The target was the bacterial sulfur reduction protein DsrE, or possibly one domain of it.

Target sequence: MKKTLTALLATIAFSTHAADFLPSTHNWNDGSSVYGKQQVVYHVNYDNGKRQGGALRNAQNHINAVGAENLDLRVVMHGKGLSMLLLPEEAEHTKLPVGNATDKQQAAIENLKKQGVTFKVCANTLRGKKIDIDQLYDAEAASDVVPSGVAEIAKLQGKGFSYLRP

Starting binder sequence: QSLEDFTETELSFNLAMLDDLGELSPAQERLAERLSAQIDRLYAANGGEPPESDPSANMKKARQIDFDELIRQQ

This is the structural model for those sequences.
Amino acid sequence: MKKTLTALLATIAFSTHAADFLPSTHNWNDGSSVYGKQQVVYHVNYDNGKRQGGALRNAQNHINAVGAENLDLRVVMHGKGLSMLLLPEEAEHTKLPVGNATDKQQAAIENLKKQGVTFKVCANTLRGKKIDIDQLYDAEAASDVVPSGVAEIAKLQGKGFSYLRP
Amino acid sequence: QSLEDFTETELSFNLAMLDDLGELSPAQERLAERLSAQIDRLYAANGGEPPESDPSANMKKARQIDFDELIRQQ
Repeated sequence: MKKTLTALLATIAFSTHAADFLPSTHNWNDGSSVYGKQQVVYHVNYDNGKRQGGALRNAQNHINAVGAENLDLRVVMHGKGLSMLLLPEEAEHTKLPVGNATDKQQAAIENLKKQGVTFKVCANTLRGKKIDIDQLYDAEAASDVVPSGVAEIAKLQGKGFSYLRP
Repeated sequence: QSLEDFTETELSFNLAMLDDLGELSPAQERLAERLSAQIDRLYAANGGEPPESDPSANMKKARQIDFDELIRQQ
């Protein structure tokens, strides 16, 4: 009985209500009334772990403001940016100097994926940096590898995706 | 042309173009390091925060760096 009221709140909530019952998942404006639907590509081509952690926090704050159902957020990694998914202990077996996919970063990525964020890696970087897909946290060749990071960003921008490098 | 004349977004697009080649020559690796270093300098100059995104930024329209010329100058 009470759970059906929660579903109705998702359809009739005013955008400016305090989120007493769903503070972390309630969009202040139900997402559609303040920001509308957004398509965004996050471009990650750096290996600074603090900056990467900041990018993941930005993605979570972005979801909180817009609503997961209103946000198509795609993270595209290439070059040094594949370190975001590279396991720390695997870096010595690649041409990347560092792997930043610590337990903490893996947890953040897992949570973002559950909310609809996608994480795409560049096939040319895999080849050029001698990275095996199995060295990357939770990456699958069929779904998570794009032929070219450059081509993917250009394709997404051609579809109207907003470009951000957090 | 000097790397200091490019915005962080332009440098990042050009670094992406270079990285997308896959395996790089030693000269290309050195150029990639120079691009990354300049991006880092711009980041530091902005208080350790990324500069604001340029709303006109577009991968297809980004000003291209002449890699061959910069490599010749190394």

All structures and effects on binding were predicted computationally, and none was measured.

Ala16Lys, in the binder's first helix, probably impaired binding, according to the prediction. Alanine had lain in light contact with target His43, His78 and Val150, whereas the lysine design could not be placed reliably on the target. A long, positively charged side chain may have been hard to accommodate among these rings and nonpolar groups. The starting design remained the incumbent.

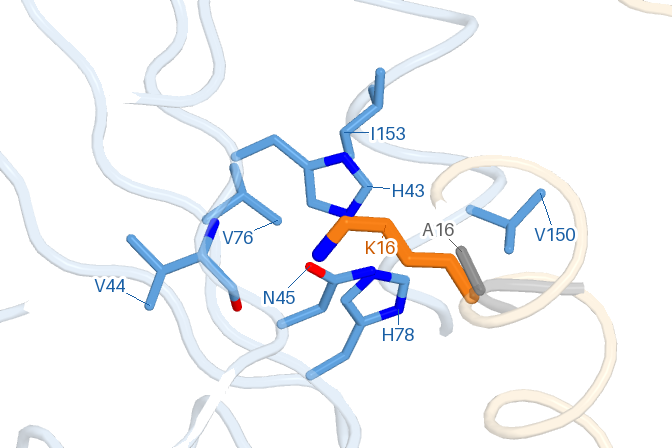
Ala16Lys overlaid on the earlier design's pose near target His43, His78 and Val150, with the old side chain in gray, the new one in orange and target residues in blue. The close-ups each come from a single predicted structure, whose polar contacts are dashed; only those that persist from model to model count as bonds in the text.

Tyr43Trp, in the binder's second helix, was of interest because it was predicted to impair binding to the target. Tyrosine had packed against target Arg51, as aromatic rings often do against arginine. With tryptophan, no dependable pose emerged, which suggested that aromatic character alone was insufficient and that the larger ring fitted poorly. The substitution was dropped.

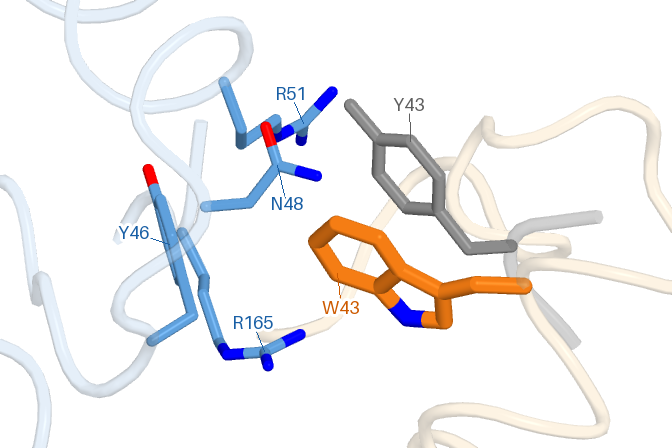
Tyr43Trp with target Asn48, Arg51 and Arg165.

Ser12Lys, in the first helix, likely disfavored complex formation in the model. Serine had hydrogen-bonded to target Asn45 and Arg165 and rested against the latter. The lysine design had no well-defined binding mode, perhaps because it brought extra length and a positive charge into a site bordered by arginine. Serine was retained.

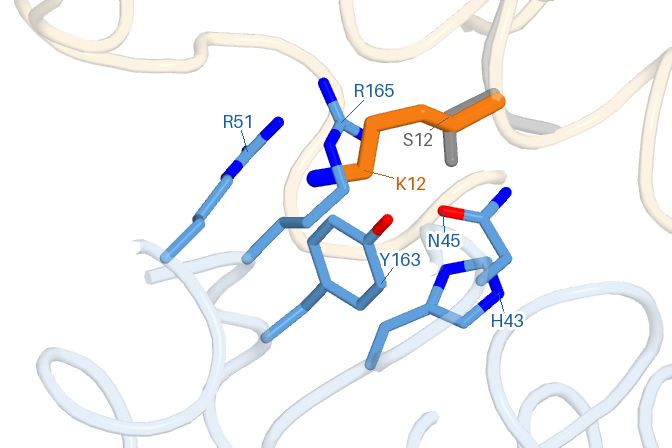
Ser12Lys overlaid on the earlier design's pose near target Asn45, Arg51 and Arg165.

Asp19Glu, also in the first helix, probably weakened binding, as modelled. Aspartate had lain against target Gly79, and the glutamate design gave no trustworthy pose. Because the charge was conserved, the added methylene was the likely cause: a glycine allows a close approach that may leave little room for a longer neighbor. The incumbent was unchanged.

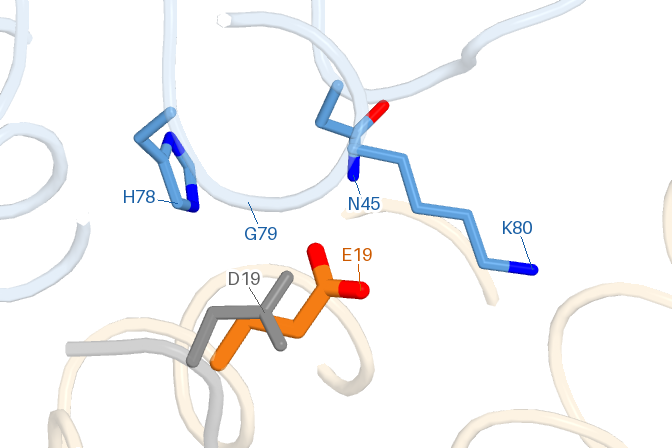
Asp19Glu with target His78, Gly79 and Lys80.

Leu21Met, in the same helix, was notable because it left predicted binding to the target about the same. Leucine had only grazed target Arg127, and methionine made no consistent contact. The pose nevertheless shifted. Among other changes, binder Asp19 gained a salt bridge to target Lys129, while binder Ser12 and Asp20 lost hydrogen bonds to target Asn45 and Asn124, respectively. Gains and losses apparently balanced, and leucine was kept.

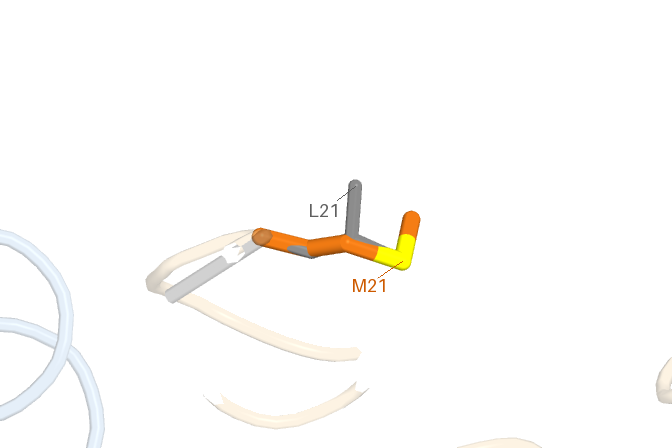
Leu21Met, with no target residue near enough to be drawn.

Glu29Pro, in the second helix, was predicted to disfavor complex formation. Glutamate had formed a salt bridge with target Lys129, and the proline design could not be positioned with confidence. Proline removes the charge and also lacks the backbone amide hydrogen used in helical bonding, so either effect could have been responsible. It was not adopted.

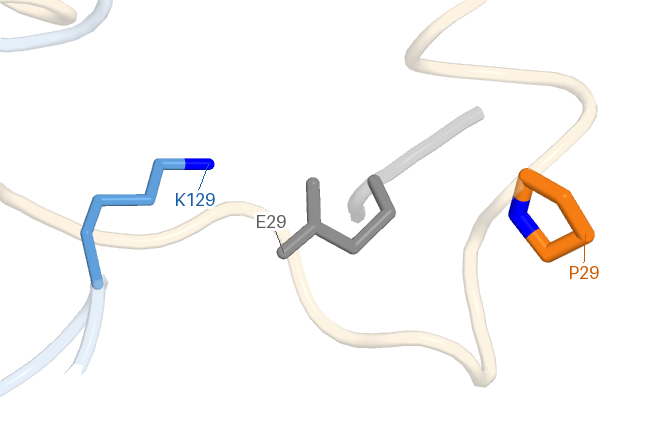
Glu29Pro overlaid on the earlier design's pose near target Lys129.

Pro51Ala, in the loop after the second helix, probably improved binding, and by a large predicted margin. Proline had made no lasting contact with the target, and alanine merely brushed target Arg165. The larger changes lay elsewhere. Binder Thr9 gained a hydrogen bond to target Arg165, binder Glu29 paired with target Lys95, and binder Ser36 settled against target Lys80, while binder Ser12 lost its side-chain contacts with target Asn45 and Arg165. Releasing proline's constraint on the loop may have let the binder seat better as a whole. This design became the incumbent.

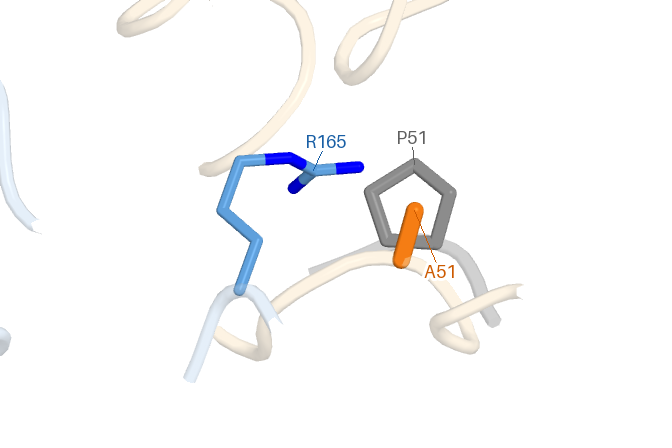
Pro51Ala with target Arg165.

Met17Arg, in the first helix, merited attention because it was predicted to improve binding to the target. Methionine in the incumbent and the new arginine both made only marginal contact with target Val150, so local contacts did not explain the gain. Elsewhere, an unfavorable approach of binder Asp40 to the like-charged target Asp47 disappeared, but so did the salt bridge from binder Glu29 to target Lys95. The substitution was carried forward alongside Pro51Ala.

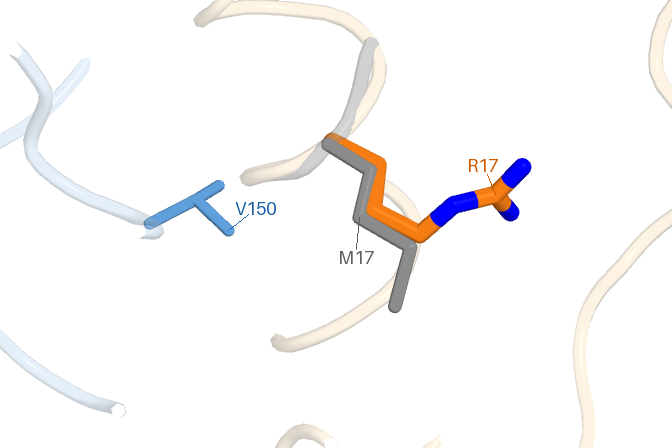
Met17Arg with target Val150.

Thr9Asp, in the first helix, likely favored complex formation in the model. Threonine's hydrogen bond to target Arg165 became a salt bridge, plausibly a better match for that arginine's positive charge. The backbone of binder Ala51 also gained a hydrogen bond to the same arginine, and binder Glu29 again paired with target Lys95. The design improved even though binder Asp40 moved back toward target Asp47. With Pro51Ala, Met17Arg and Thr9Asp, it became the incumbent.

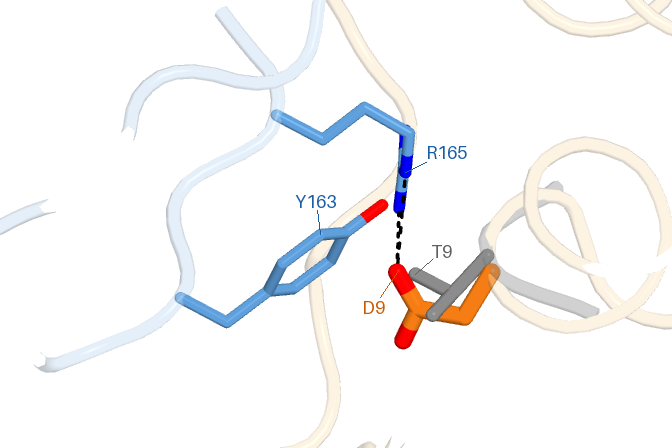
Thr9Asp with target Tyr163 and Arg165.

Asp20Glu, in the first helix, probably impaired binding, by the computed comparison. Aspartate had hydrogen-bonded to target Asn124, Ser148 and the backbone of Gly149, while packing against Ser148 and Val150. Glutamate preserved these contacts and reached the backbone of target Val150 as well. However, the hydrogen bond from the residue's own backbone to target Asn124 was lost, as was the salt bridge between binder Glu29 and target Lys95. The longer side chain may have satisfied the site only by nudging the helix away. Aspartate was retained.

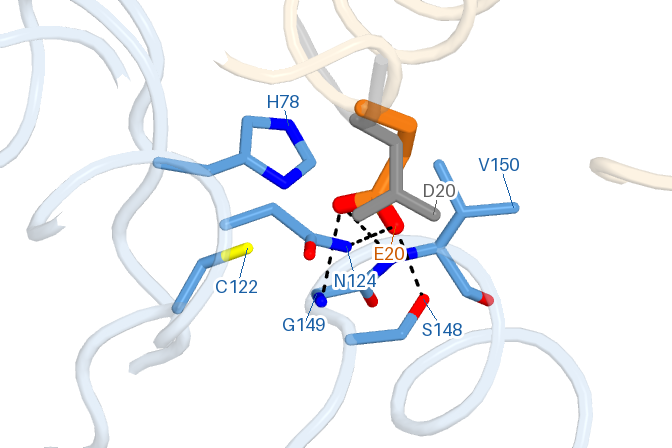
Asp20Glu with target Asn124, Ser148, Gly149 and Val150.

Ala16Gln was of interest because it hardly moved predicted binding to the target. Alanine in the incumbent rested against target His78, and glutamine extended this packing to target His43, Gly149 and Val150. Neighboring binder residues also made new contacts, but binder Ser36 left target Lys80, and Ser12 bonded to target Asn45 through its side chain instead of its backbone. The site evidently had room for a longer neutral residue, which suggested that charge had contributed to the result with lysine. Alanine was kept.

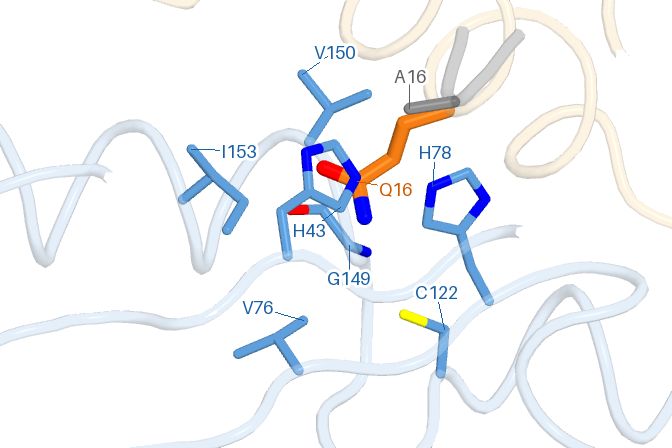
Ala16Gln with target His43, His78, Gly149 and Val150.

Tyr43Ser was predicted to disfavor complex formation strongly. Tyrosine had rested against target Arg51, and without the ring the model found no convincing pose. Serine was presumably too small to replace that packing surface. Taken with the tryptophan design, this pointed to a need for a ring of about tyrosine's size and shape. The incumbent stood.

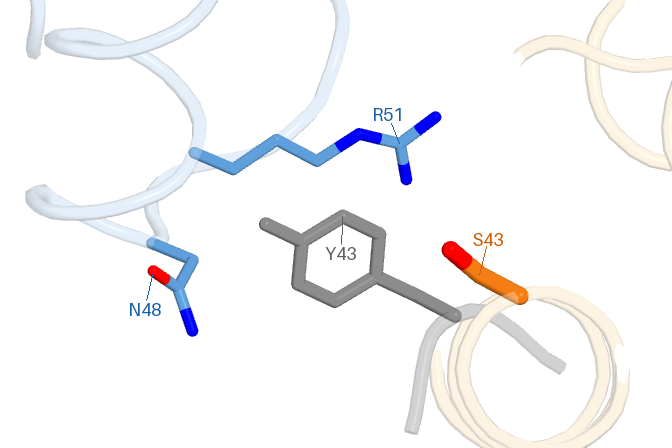
Tyr43Ser with target Asn48 and Arg51.

Ser12Tyr probably reduced binding, according to the prediction. Serine in the incumbent had contributed a backbone hydrogen bond to target Asn45. Tyrosine lost this bond, although it packed against target His43, Asn45, Tyr46 and Arg165 and hydrogen-bonded to target Arg51. The broader contact did not help. As with lysine, a large side chain may have hindered the close approach of the helix, and serine was retained.

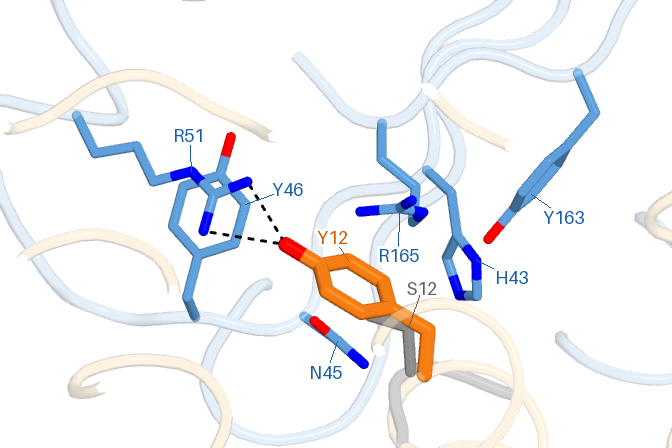
Ser12Tyr with target His43, Asn45, Tyr46, Arg51 and Arg165.

Glu33Lys, in the second helix, was noteworthy because it was expected to impair binding to the target. Glutamate had formed a salt bridge with target Lys80, whereas the new lysine held no persistent contact. The salt bridge from binder Glu29 to target Lys95 was also lost. Reversing the charge probably turned attraction into repulsion along this lysine-bearing surface of the target. The substitution was discarded.

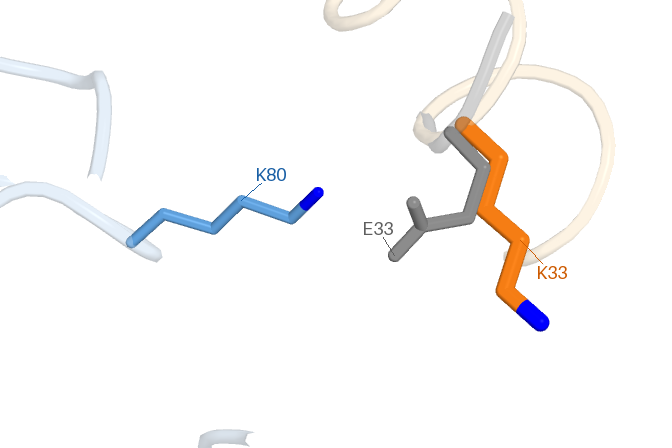
Glu33Lys with target Lys80.

Ala16Ser likely disfavored complex formation, with a large computed loss. Alanine's packing against target His78 gave way to hydrogen bonds with target His43, Asn45 and His78. Meanwhile, binder Asp20 lost its packing against target Ser148 and its bond to the backbone of target Gly149, and binder Ala51 lost its bond to target Arg165. Since glutamine had been tolerated, polarity alone was an unlikely explanation. A hydroxyl so near the backbone may instead have drawn the helix into a poorer position. Alanine remained.

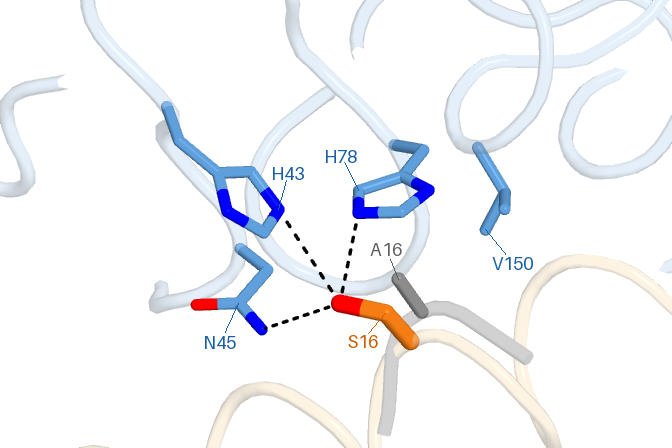
Ala16Ser with target His43, Asn45 and His78.

Phe13Trp, in the first helix, probably impaired binding in the model. Phenylalanine had packed against target Tyr163. Tryptophan kept that contact, added a hydrogen bond to it and reached target His43 and Ile153, and the binder's loop gained contacts too. Farther along the helix, however, binder Ala16 lost its packing against target His78, and binder Asp20 lost contacts with target Ser148 and Gly149. The larger ring may have displaced these neighbors, and it was not carried forward.

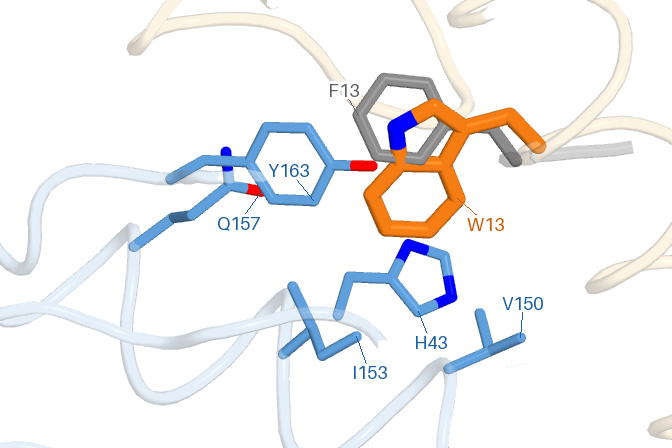
Phe13Trp with target His43, Ile153 and Tyr163.

Arg17Asn drew attention because it was predicted to weaken binding to the target. Asparagine, like arginine and methionine before it, only skimmed target Val150, so direct contacts again offered no explanation. Binder Asp20 did lose its hydrogen bond to the backbone of target Gly149. An indirect effect was possible, since asparagine favors helices less than arginine does. Arginine was retained.

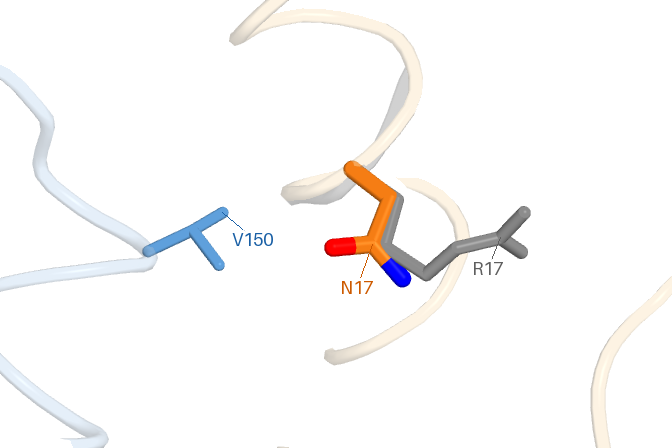
Arg17Asn with target Val150.

Met59Phe, in the binder's loop, likely disfavored complex formation, as computed. Methionine had packed against target Val150, Ile153 and Ala154, with a backbone hydrogen bond to target Gln157. Phenylalanine stayed on Val150 and Ile153 and reached target His43, but lost the Ala154 contact and the Gln157 bond. Binder Lys60 also left target Ala154, and binder Asp20 lost its bond to target Gly149. A rigid ring seemed to follow this helical surface less well than flexible methionine. The incumbent was unchanged.

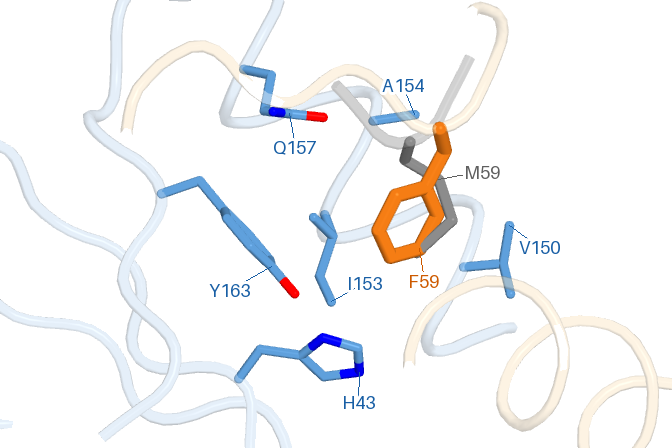
Met59Phe with target His43, Val150, Ile153, Ala154 and Gln157.

The best design overall combined Pro51Ala, Met17Arg and Thr9Asp. It was predicted to bind far better than the starting design, and its interface was modelled with confidence.

Final binder sequence: QSLEDFTEDELSFNLARLDDLGELSPAQERLAERLSAQIDRLYAANGGEPAESDPSANMKKARQIDFDELIRQQ

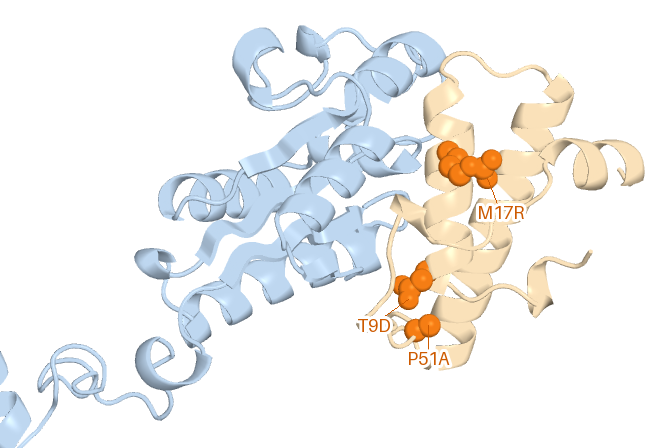
The final complex, with the target in pale blue, the binder in pale orange and the side chains that differ from the start as orange spheres.

The predictions favored a binder that met the target's basic residues with acidic ones. Binder Glu8, which was never varied, paired with target Arg51 and Arg165, and binder Asp9 also engaged Arg165. Binder Glu23, Glu29 and Glu33 paired with target Lys130, Lys95 and Lys80, respectively. Along the first helix, short side chains were preferred: serine at position 12 beside target Asn45, and aspartate rather than glutamate at positions 19 and 20, the latter bonding to target Asn124, Ser148 and Gly149. Position 16, against target His78, accepted alanine or glutamine.

Packing was best served by binder Phe13 against target Tyr163, binder Tyr43 against target Arg51, and binder Met59 along target Val150, Ile153 and Ala154. Alanine was strongly preferred to proline at binder position 51, and arginine did best at position 17, both apparently through indirect effects.

The predictions argued against lysine at binder positions 12, 16 and 33, proline at 29, serine at 16 and 43, asparagine at 17, and bulkier aromatic replacements at 12, 13, 43 and 59. Additional local contacts were repeatedly insufficient when existing ones were lost, particularly those around binder Asp20.